An antibody Fv against a Leptospira thioredoxin domain-containing protein

The antibody covered a mixed surface of loops and helices on its target, a thioredoxin domain-containing protein from Leptospira. The heavy chain lay mainly over a cysteine-bearing loop and nearby helices, while the light chain met a stretch of loop and strand rich in hydrogen-bonding groups. All structures and outcomes described here were predicted by a structural model, and none was verified by measurement.

Target sequence: MKQYTIRTLISIFIFALLQCGSGIELTELPIGGNIEAIDKTGTKVNLQSFPEPVLLVFFGYTYCPDFCPNTFAKIKAATEGLSSLEKNHFRVIFVSIDPERDSTETVNKYVQFYIPNASGFSFDLATTNQIVKQYAAYVEKTKDGLSFDHSTYVYVLDSKRKTRKLIKSTDPKEVITKTIQALSGNSVQSK

Starting design: VH: QVQLVQSGAEVKKPGASVKVSCKASGYTFRISNINWMRQAPGQGLEWMGWIKPVLGHTTYADKFQGRVTFTLDTSISTAYMELSRLRSDDTAVYYCARLVFLGPDLDIETIWGQGTLVTVSS VL: DVVMTQSPLSLPVTLGQPASISCRSSQSLLNGDGLNPLHWYLQKPGQSPQLLIYEASNRASGVPDRFSGSGSGTDFTLKISRVEAEDVGVYYCMQSFQYRRTFGQGTKLEIK

Modelled complex:
Amino acid sequence: MKQYTIRTLISIFIFALLQCGSGIELTELPIGGNIEAIDKTGTKVNLQSFPEPVLLVFFGYTYCPDFCPNTFAKIKAATEGLSSLEKNHFRVIFVSIDPERDSTETVNKYVQFYIPNASGFSFDLATTNQIVKQYAAYVEKTKDGLSFDHSTYVYVLDSKRKTRKLIKSTDPKEVITKTIQALSGNSVQSK
Amino acid sequence: QVQLVQSGAEVKKPGASVKVSCKASGYTFRISNINWMRQAPGQGLEWMGWIKPVLGHTTYADKFQGRVTFTLDTSISTAYMELSRLRSDDTAVYYCARLVFLGPDLDIETIWGQGTLVTVSS
Amino acid sequence: DVVMTQSPLSLPVTLGQPASISCRSSQSLLNGDGLNPLHWYLQKPGQSPQLLIYEASNRASGVPDRFSGSGSGTDFTLKISRVEAEDVGVYYCMQSFQYRRTFGQGTKLEIK
């Protein structure tokens, strides 16, 4: 009796939670957000200056063994079916966590090789650490000194550069697609 | 349909060099790193290093540093491994592999070449 | 380097019975995102290795559900719920926590 009642209440609760969500959860998160800093070339960087309503912020480095190439491949697969208009609504922002080896030029060339709609940045170590902390990202150099254990989330920023979603490396690619479409709003549909 | 096809078996004398090719097909060659492994007869697998096609960055296992070189010819989607100053204990099957651990939703999965037997004998 | 130690090294099994293979790493493989980059491969006789399990517990595409992986940190297990004749070969664990990959010694599974 009590076991069936508890199971029924849990099932109703779980079912109600699934039905209350019309799709992707997009609550504003207290981490991440706008990046406004000086890159290693002395150029001011401000994510608000990008015209795209959706930014996909990703931390990595050009010597990354598997993770970075794999994440770029996932983003490409998730966005290749988007219309030409929808493809103009997002940009990938790649922030290097390895400023010792990565220049802004190298990082930008690296990310644009995978994703044409991308911009890459390398900041000095102090600024890198500030941005990593701002995003609540994890960065730790491995014992061999050549690689990093680091956060693998894709941070999705809206047009006001508020963080609306953390996409895990293990999430299906459709999460990326749906998040871009949701944060782009109905502007694509008006066409 | 994704394939890594390696060059054929080779017999070499001690002190020589060998160059094994690994031709990729069925995917965009530049997207994934190429790893190299070897397996001596009756022994386990040993990682030799990898090359990143995008920037040409290479990483070699300490054991092979100074004797192995990885190169690419992107125009024919081919990676190469050259091992110099061969010794009899370099006799092994050499594998190239694309290692992707994100599962099947990307059309990119882990794939190994068929292996290349290199025999070093006097 | 991270040393990967497999047990047992030889595993004779009766058809239809379960099998279990242990893999232990010399250091924790648990990364900052709570994932374990520990992978299992099967090398069937005369073939290249094929991926069975990635990141400790995820089955690769086309791998039967009788294969399962578990564990975290330093201790990992591959289980086969019912061994079939096609499961014969050498099983390897491999870590990708560090840029230098390392393999376990291998476990040879044979039908008794």
């Amino acid at each position: 009796m009590k076991q069936y009642t508890i199971r029924t209440l849990i099932s109703i609760f779980i079912f109600a939670l699934l039905q209350c969500g019309s799709g992707i959860e997009l609550t504003e998160l207290p981490i991440g957000g706008n990046i406004e800093a000086i890159d290693k070339t002395g150029t001011k960087v401000n994510l608000q200056s990008f015209p795209e309503p959706v930014l996909l912020v990703f931390f990595g480095y050009t010597y990354c063994p598997d993770f970075c190439p794999n994440t770029f491949a996932k983003i490409k697969a998730a966005t290749e079916g988007l219309s030409s208009l929808e493809k103009n609504h997002f940009r990938v922002i790649f922030v290097s966590i390895d400023p010792e080896r990565d220049s802004t030029e190298t990082v930008n060339k690296y990310v644009q090789f995978y994703i044409p709609n991308a911009s890459g940045f390398s900041f000095d170590l102090a600024t890198t650490n500030q941005i990593v902390k701002q995003y609540a990202a994890y960065v730790e150099k491995t014992k061999d000194g050549l690689s990093f254990d680091h956060s693998t989330y894709v941070y999705v920023l809206d047009s006001k550069r508020k963080t609306r979603k953390l996409i895990k490396s293990t999430d299906p690619k459709e999460v990326i697609t749906k998040t871009i479409q949701a944060l782009s709003g109905n502007s694509v549909q008006s066409k | 349909q994704v394939q890594l096809v390696q060059s054929g078996a080779e017999v070499k004398k001690p002190g020589a060099s060998v160059k094994v090719s690994c031709k990729a097909s069925g995917y965009t060659f530049r997207i994934s790193n190429i790893n190299w492994m070897r397996q001596a007869p009756g022994q386990g697998l040993e990682w030799m290093g990898w090359i990143k096609p995008v920037l040409g960055h290479t990483t070699y296992a300490d054991k092979f540093q100074g004797r192995v070189t990885f190169t690419l010819d992107t125009s024919i989607s081919t990676a190469y491994m050259e091992l110099s100053r061969l010794r009899s204990d370099d006799t092994a099957v050499y594998y190239c592999a694309r290692l992707v651990f994100l599962g099947p939703d990307l059309d990119i999965e882990t794939i190994w070449g068929q292996g290349t037997l290199v025999t070093v004998s006097s | 380097d991270v040393v990967m130690t497999q047990s047992p090294l030889s595993l004779p099994v009766t058809l239809g019975q379960p099998a279990s293979i242990s893999c232990r790493s010399s250091q924790s493989l648990l990364n900052g995102d709570g994932l374990n980059p520990l992978h299992w491969y099967l090398q069937k006789p005369g073939q290249s290795p094929q991926l069975l399990i990635y990141e400790a517990s995820n089955r690769a595409s086309g791998v039967p559900d009788r294969f399962s992986g578990s564990g975290s940190g330093t201790d990992f297990t591959l289980k086969i719920s019912r061994v079939e004749a096609e499961d014969v070969g050498v099983y390897y664990c491999m870590q990708s926590f560090q840029y230098r990959r390392t393999f376990g010694q291998g476990t040879k599974l044979e039908i008794k």

The prefixes H: and L: mark the binder's heavy and light chains, and residues without a prefix belong to the target. Numbering is sequential along each chain and follows no antibody scheme. Each candidate was made from, and compared with, the best design so far, called the reference.

The first candidate carried H:Asn33→Phe + H:Leu55→Trp, and the complex was predicted to form far less readily. In the starting design, H:Asn33 in CDR-H1 hydrogen-bonded to the backbone of Pro65, and H:Leu55 in CDR-H2 rested against Thr62 and Tyr110. The candidate could not be placed reliably on the target. A phenylalanine side chain cannot make that hydrogen bond, and tryptophan may have been too bulky, but the two effects were not separated.

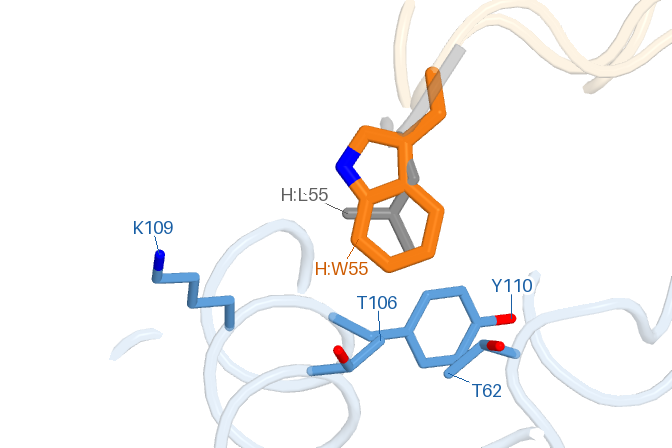
H:Leu55→Trp is shown with the old side chain in gray, the new one in orange, and target residues Thr62, Thr106, Lys109 and Tyr110 in blue. Throughout, dashed lines are the polar contacts of just the one model drawn; the discussion ignores those that don't recur across predictions.

The H:Val54→Lys + L:Tyr99→Lys candidate was expected to bind far more weakly than the reference. H:Val54 in CDR-H2 had nestled among Tyr110, Phe113 and Tyr114, while L:Tyr99 in CDR-L3 touched Asp144 and Leu146. No dependable arrangement of the complex emerged. Burying a charge in the aromatic patch was one plausible cost.

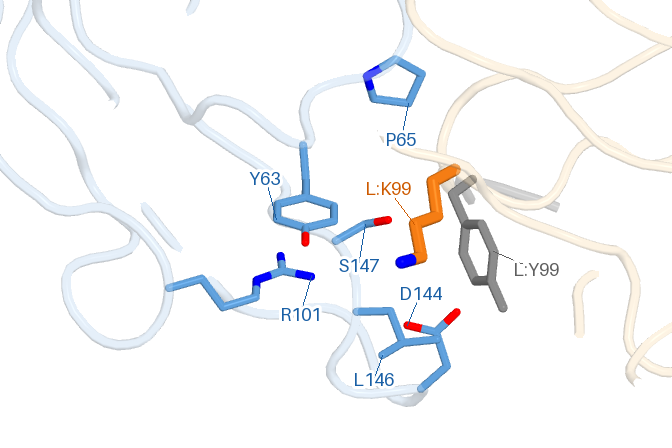
L:Tyr99→Lys is shown with Tyr63, Pro65, Arg101, Asp144 and Leu146 of the target.

Predicted binding by H:Val54→Lys + H:Leu102→Asp trailed that of the reference by a wide margin. The same lysine was now paired with a charge in CDR-H3, where H:Leu102 had leaned on Asn70, and the binding geometry again became uncertain. Suspicion fell on H:Lys54, although it was never tested alone.

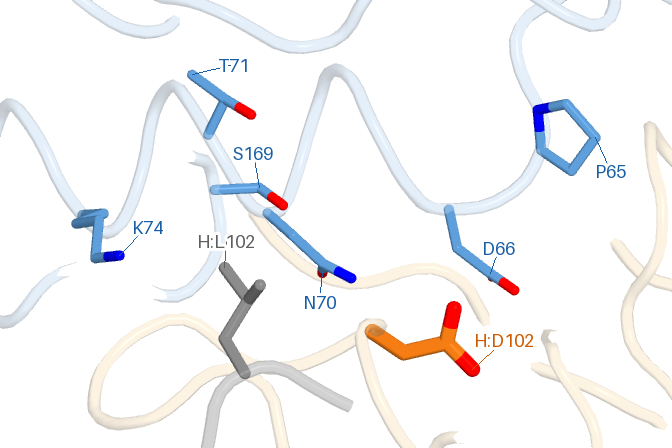
H:Leu102→Asp is laid onto the earlier design's pose, near Asp66, Asn70 and Lys74.

For L:Pro37→Leu, the computed effect on binding was favorable. The proline in CDR-L1 had made no lasting contact, whereas leucine reached Phe67, and L:Leu35 joined it there. The two leucines probably shielded the aromatic ring from water. Elsewhere, H:His57 gained a hydrogen bond to Thr62 and the H:Leu102 backbone gained one to Asn70, while H:Asp105 lost one to Lys173. This candidate became the reference.

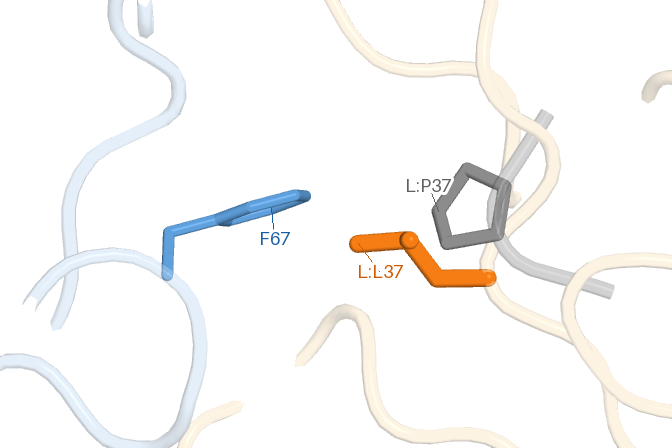
L:Pro37→Leu is shown beside Phe67.

The H:Leu102→Ile + L:Tyr99→Arg form was predicted to grip the target less tightly. Isoleucine still touched Asn70 but lost the backbone hydrogen bond to it. In the reference, L:Tyr99 lay against Tyr63, Pro65, Leu146 and Ser147, with its backbone bonded to Asp144. Arginine kept only Leu146 among these partners and came near the target's Arg101, which suggested charge repulsion.

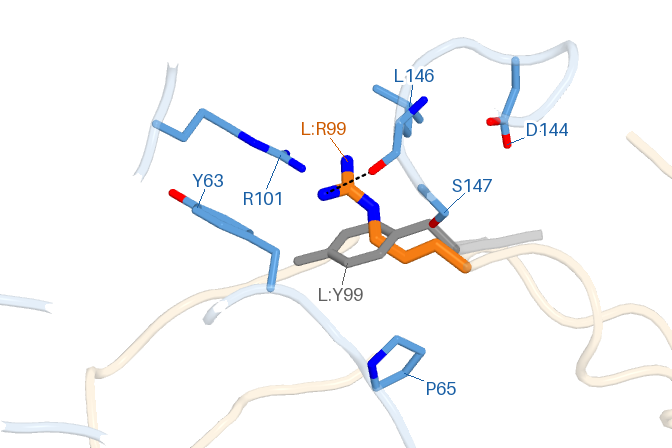
L:Tyr99→Arg is shown among the target's Tyr63, Pro65, Arg101 and Leu146.

Modelled affinity after H:Leu106→Glu stood far below that of the reference. This CDR-H3 leucine had rested on Ala77 and Lys173, but glutamate found no stable partner. The hydrogen bonds from H:His57 to Thr62 and from H:Leu102 to Asn70 also disappeared. Despite the nearby lysines, the site appeared to value nonpolar contact over a complementary charge.

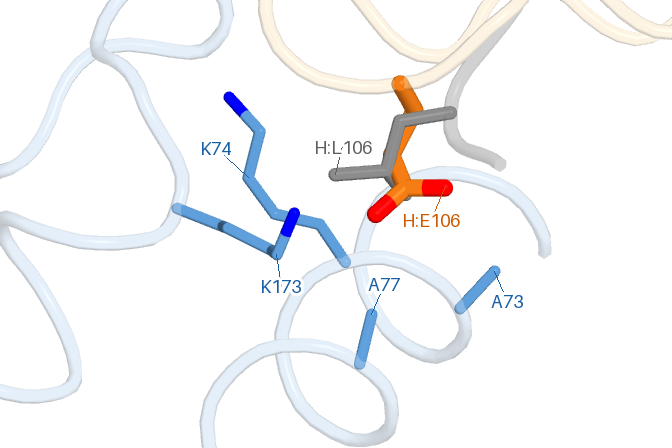
H:Leu106→Glu is shown with Ala73, Lys74, Ala77 and Lys173.

Upon L:Asp33→Leu, the complex was predicted to form far less readily. The aspartate in CDR-L1 had hydrogen-bonded to both the backbone and the side chain of Thr152, and without it the model found no trustworthy placement. Leucine is similar in shape but has no side-chain acceptors, so this pair of bonds was probably an anchor.

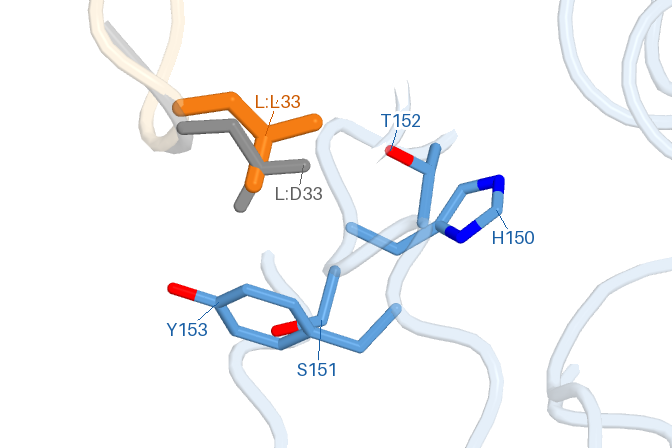
L:Asp33→Leu is shown with His150, Ser151, Thr152 and Tyr153.

One would have expected H:Ile108→Pro + L:Leu37→Lys, on the model's evidence, to bind far more weakly than the reference. H:Ile108 in CDR-H3 had only grazed Asn70, and neither new residue held a contact. Phe67 lost both of its leucine partners. That loss offered a likely explanation, though proline may also have distorted the heavy-chain loop.

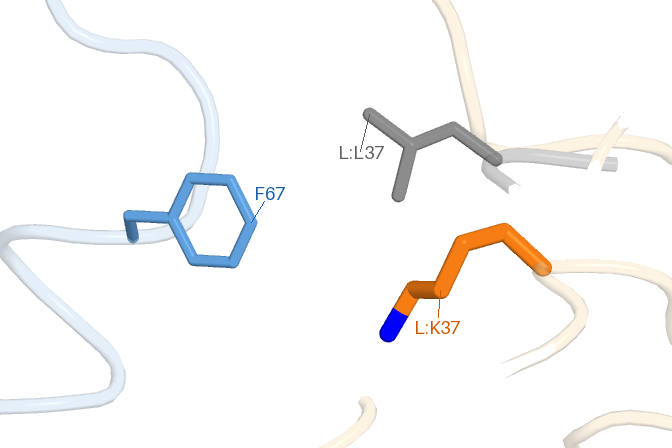
L:Leu37→Lys is shown with Phe67.

Computed binding by H:Leu55→Asn + L:Gly32→Tyr fell short of the reference. Asparagine only brushed Thr62 and Tyr110, where leucine had sat closely. The tyrosine in CDR-L1 kept the backbone hydrogen bond to Asp149 and added contact with Tyr138, while L:Phe97 lost Thr142. Looser heavy-chain packing may have outweighed the new contact, or the large ring may have carried its own cost.

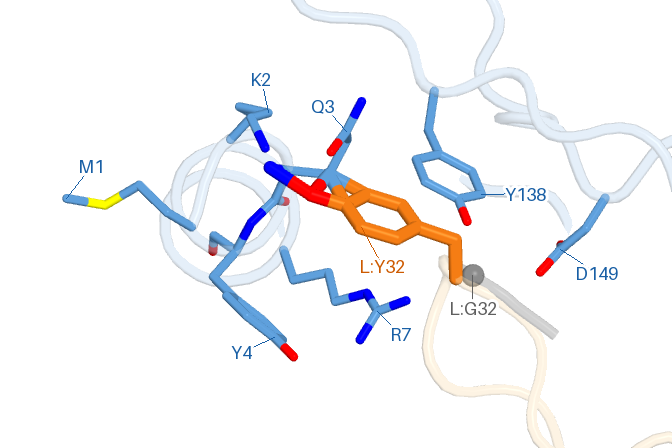
L:Gly32→Tyr is shown with Tyr138, Asp149 and residues from the target's amino terminus.

For L:Tyr99→Arg alone, the predicted effect on binding was unfavorable. Arginine touched Leu146 and bonded through its backbone to Ser147, but gave up the tyrosine's contacts with Tyr63 and Pro65 and again approached the target's Arg101. The mutation was thus costly without any change at H:Leu102, plausibly because of the neighboring positive charge.

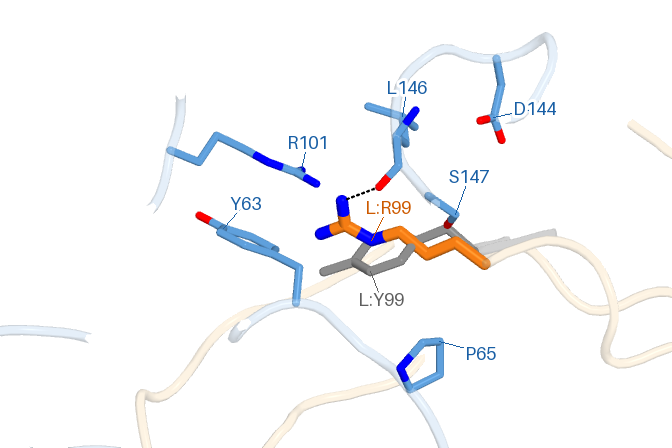
L:Tyr99→Arg is shown with the target's Arg101, Asp144, Leu146 and Ser147.

In the model, the H:Leu106→Asp + L:Gln98→Asp form held the target less tightly. H:Asp106 traded the leucine's nonpolar contacts for a salt bridge to Lys74 and a hydrogen bond to the Lys173 backbone. In CDR-L3, the neutral glutamine against Asp144 became a like charge beside it. Either that repulsion or the missing leucine could have outweighed the new bonds.

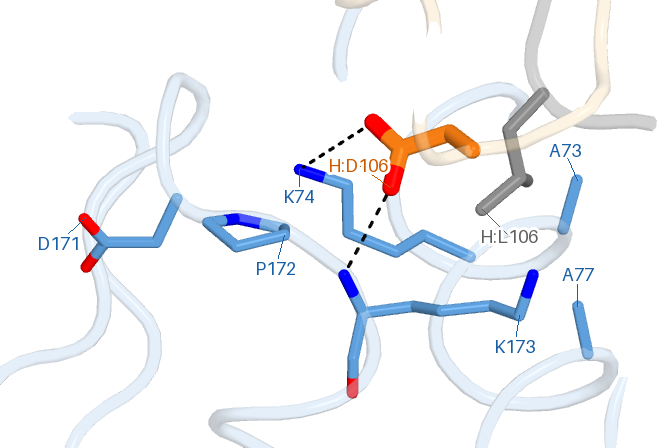
H:Leu106→Asp is shown with Lys74, Ala77, Pro172 and Lys173.

Predicted affinity after L:Arg101→Phe stood about level with that of the reference. Phenylalanine preserved this CDR-L3 position's contact with Pro65 but gave up its salt bridge to Asp66. The bridge may have contributed little on balance, since charged groups must shed water to pair. The mutation was not carried forward.

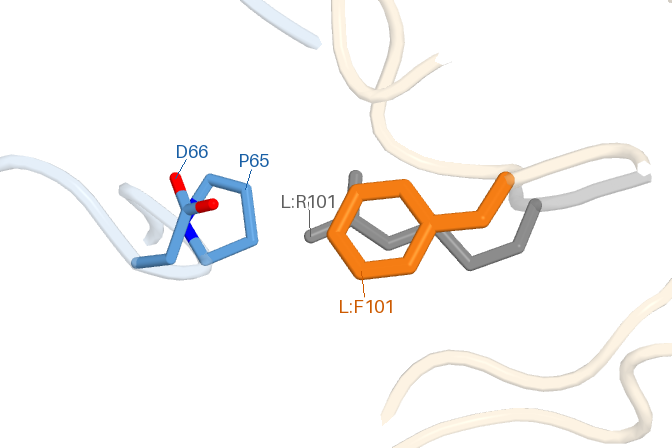
L:Arg101→Phe is shown beside Pro65 and Asp66.

Upon L:Gly32→Val + L:Tyr99→Ala, the modelled complex formed far more readily. Valine retained the backbone bond to Asp149 and added packing against Tyr138, Asp149 and His150. Alanine stayed on Leu146, and its backbone bonded to Ser147 as well as Asp144. H:Trp50 took up contact with Tyr63, which the tyrosine had vacated, and H:Lys52 settled against Thr62 and Tyr110. Filling one gap while removing bulk elsewhere may have seated both chains better, but neither mutation could be credited alone. Both entered the new reference.

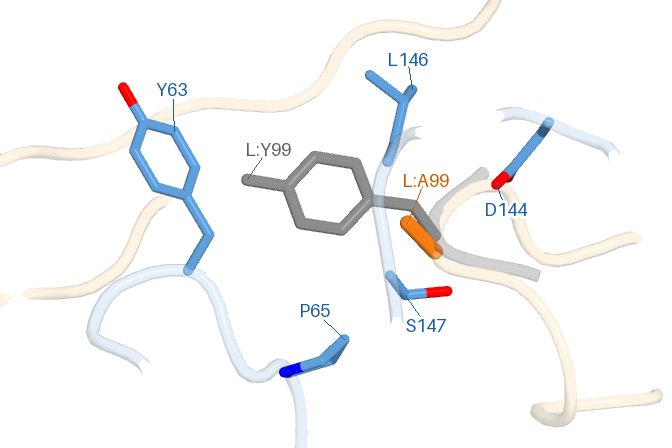
L:Tyr99→Ala is shown with Tyr63, Pro65, Asp144, Leu146 and Ser147.

The H:Asn33→Gln + H:Gly103→Asp candidate was expected to bind about as tightly as this reference. Glutamine kept the bond to the Pro65 backbone, pressed against that proline and added a hydrogen bond to Asp66. In CDR-H3, aspartate formed a salt bridge with Lys74 where glycine had had no regular partner. The added contacts did not explain the unchanged result, and neither mutation was kept.

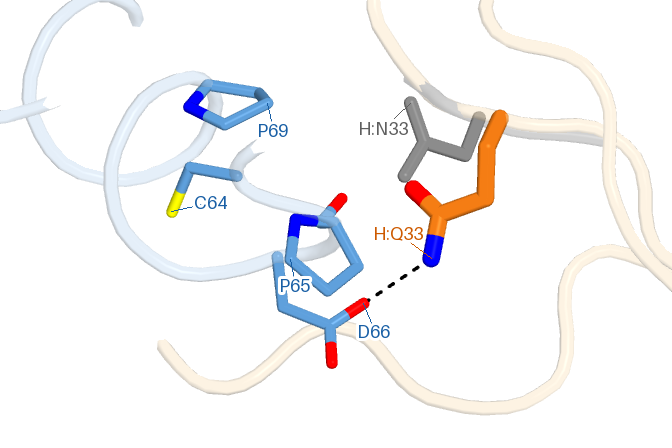
H:Asn33→Gln is shown with Cys64, Pro65, Asp66 and Pro69.

Predicted binding by L:Gln98→Asn resembled that of the reference. The shorter amide still touched Asp144 but no longer hydrogen-bonded to its backbone, which suggested that the bond mattered little. Glutamine was retained.

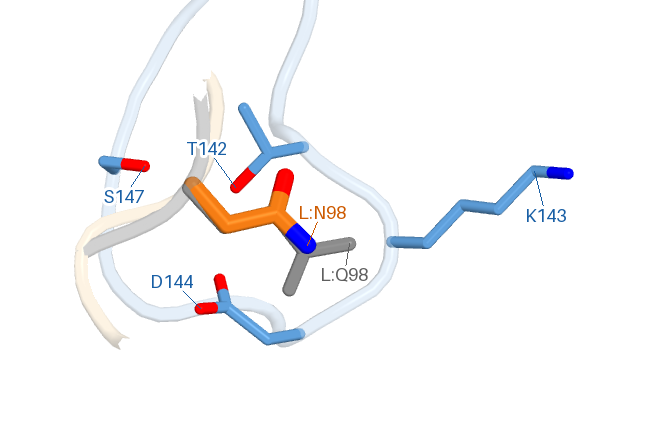
L:Gln98→Asn is shown with Thr142, Lys143, Asp144 and Ser147.

For H:Ile31→Ala + H:Ser32→Phe in CDR-H1, the computed effect on binding was favorable. Isoleucine had only skimmed Pro69, Ala73 and Tyr114, and serine had made no persistent contact. Now the alanine backbone hydrogen-bonded to Tyr114 and phenylalanine lay against Pro69, although H:Val54 lost contact with Tyr114. Aromatic rings pack well on proline, so the pair may have moved bulk to where it was more useful. The mutations, tested only together, joined the reference.

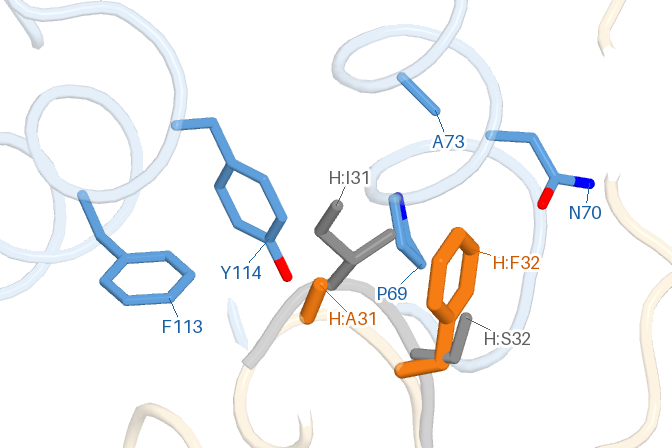
H:Ile31→Ala + H:Ser32→Phe is shown with Pro69, Asn70, Ala73, Phe113 and Tyr114.

The H:His57→Trp form was predicted to grip the target about as tightly as the reference. Both side chains offer a ring NH, and at this CDR-H2 position both hydrogen-bonded to Thr62 and touched Tyr63. Tryptophan exchanged packing on Thr62 for contact with the target's Arg101, and H:Thr59 gained a bond to Tyr63. The trade appeared even, and histidine stayed.

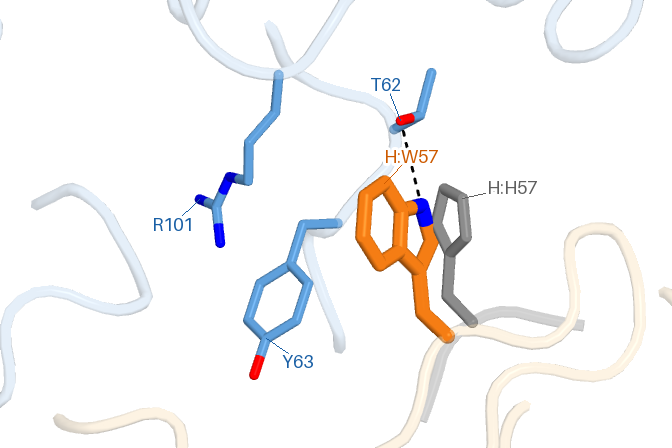
H:His57→Trp is shown with the target's Thr62, Tyr63 and Arg101.

The best design overall carried H:Ile31→Ala + H:Ser32→Phe + L:Gly32→Val + L:Pro37→Leu + L:Tyr99→Ala, and its predicted binding was far better than that of the starting design.

Final design: VH: QVQLVQSGAEVKKPGASVKVSCKASGYTFRAFNINWMRQAPGQGLEWMGWIKPVLGHTTYADKFQGRVTFTLDTSISTAYMELSRLRSDDTAVYYCARLVFLGPDLDIETIWGQGTLVTVSS VL: DVVMTQSPLSLPVTLGQPASISCRSSQSLLNVDGLNLLHWYLQKPGQSPQLLIYEASNRASGVPDRFSGSGSGTDFTLKISRVEAEDVGVYYCMQSFQARRTFGQGTKLEIK

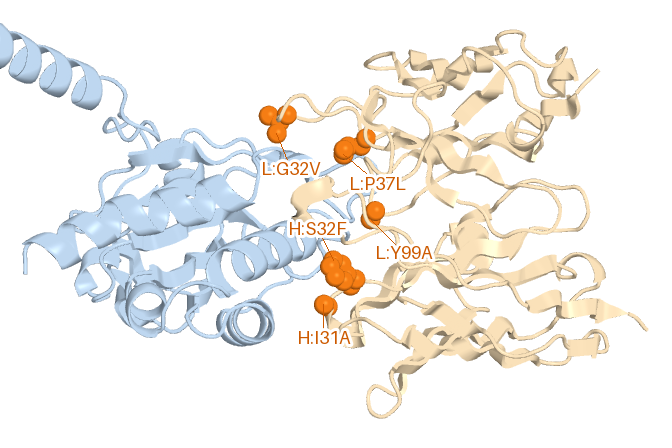
The whole final complex is shown with the target in pale blue, the binder in pale orange, and the side chains that differ from the start as orange spheres.

Taken together, the predictions favored nonpolar side chains of suitable size around a few polar anchors. On the light chain, single mutations gave the clearest support to L:Leu37 against Phe67 and to L:Asp33 bonded to Thr152. The compact L:Val32 against Tyr138 and His150 was favored together with the small L:Ala99, whose backbone engaged Asp144 and Ser147. On the heavy chain, the predictions favored a nonpolar H:Leu106 beside Ala73 and Lys74. Paired mutations also pointed to a small H:Ala31 with an aromatic H:Phe32 on Pro69, aliphatic H:Val54 and H:Leu55 around Tyr110, leucine at H:102 against Asn70, and an amide at H:33 for the Pro65 backbone. Positions H:57, L:98 and L:101 tolerated replacements that preserved much of their packing.

The predictions argued against positive charge at L:99 near the target's Arg101 and, less certainly, negative charge at L:98 near Asp144. Every candidate that put a charge in place of a nonpolar contact at H:54, H:102, H:106 or L:37 lost predicted affinity, and neither candidate that added a salt bridge to Lys74 gained any.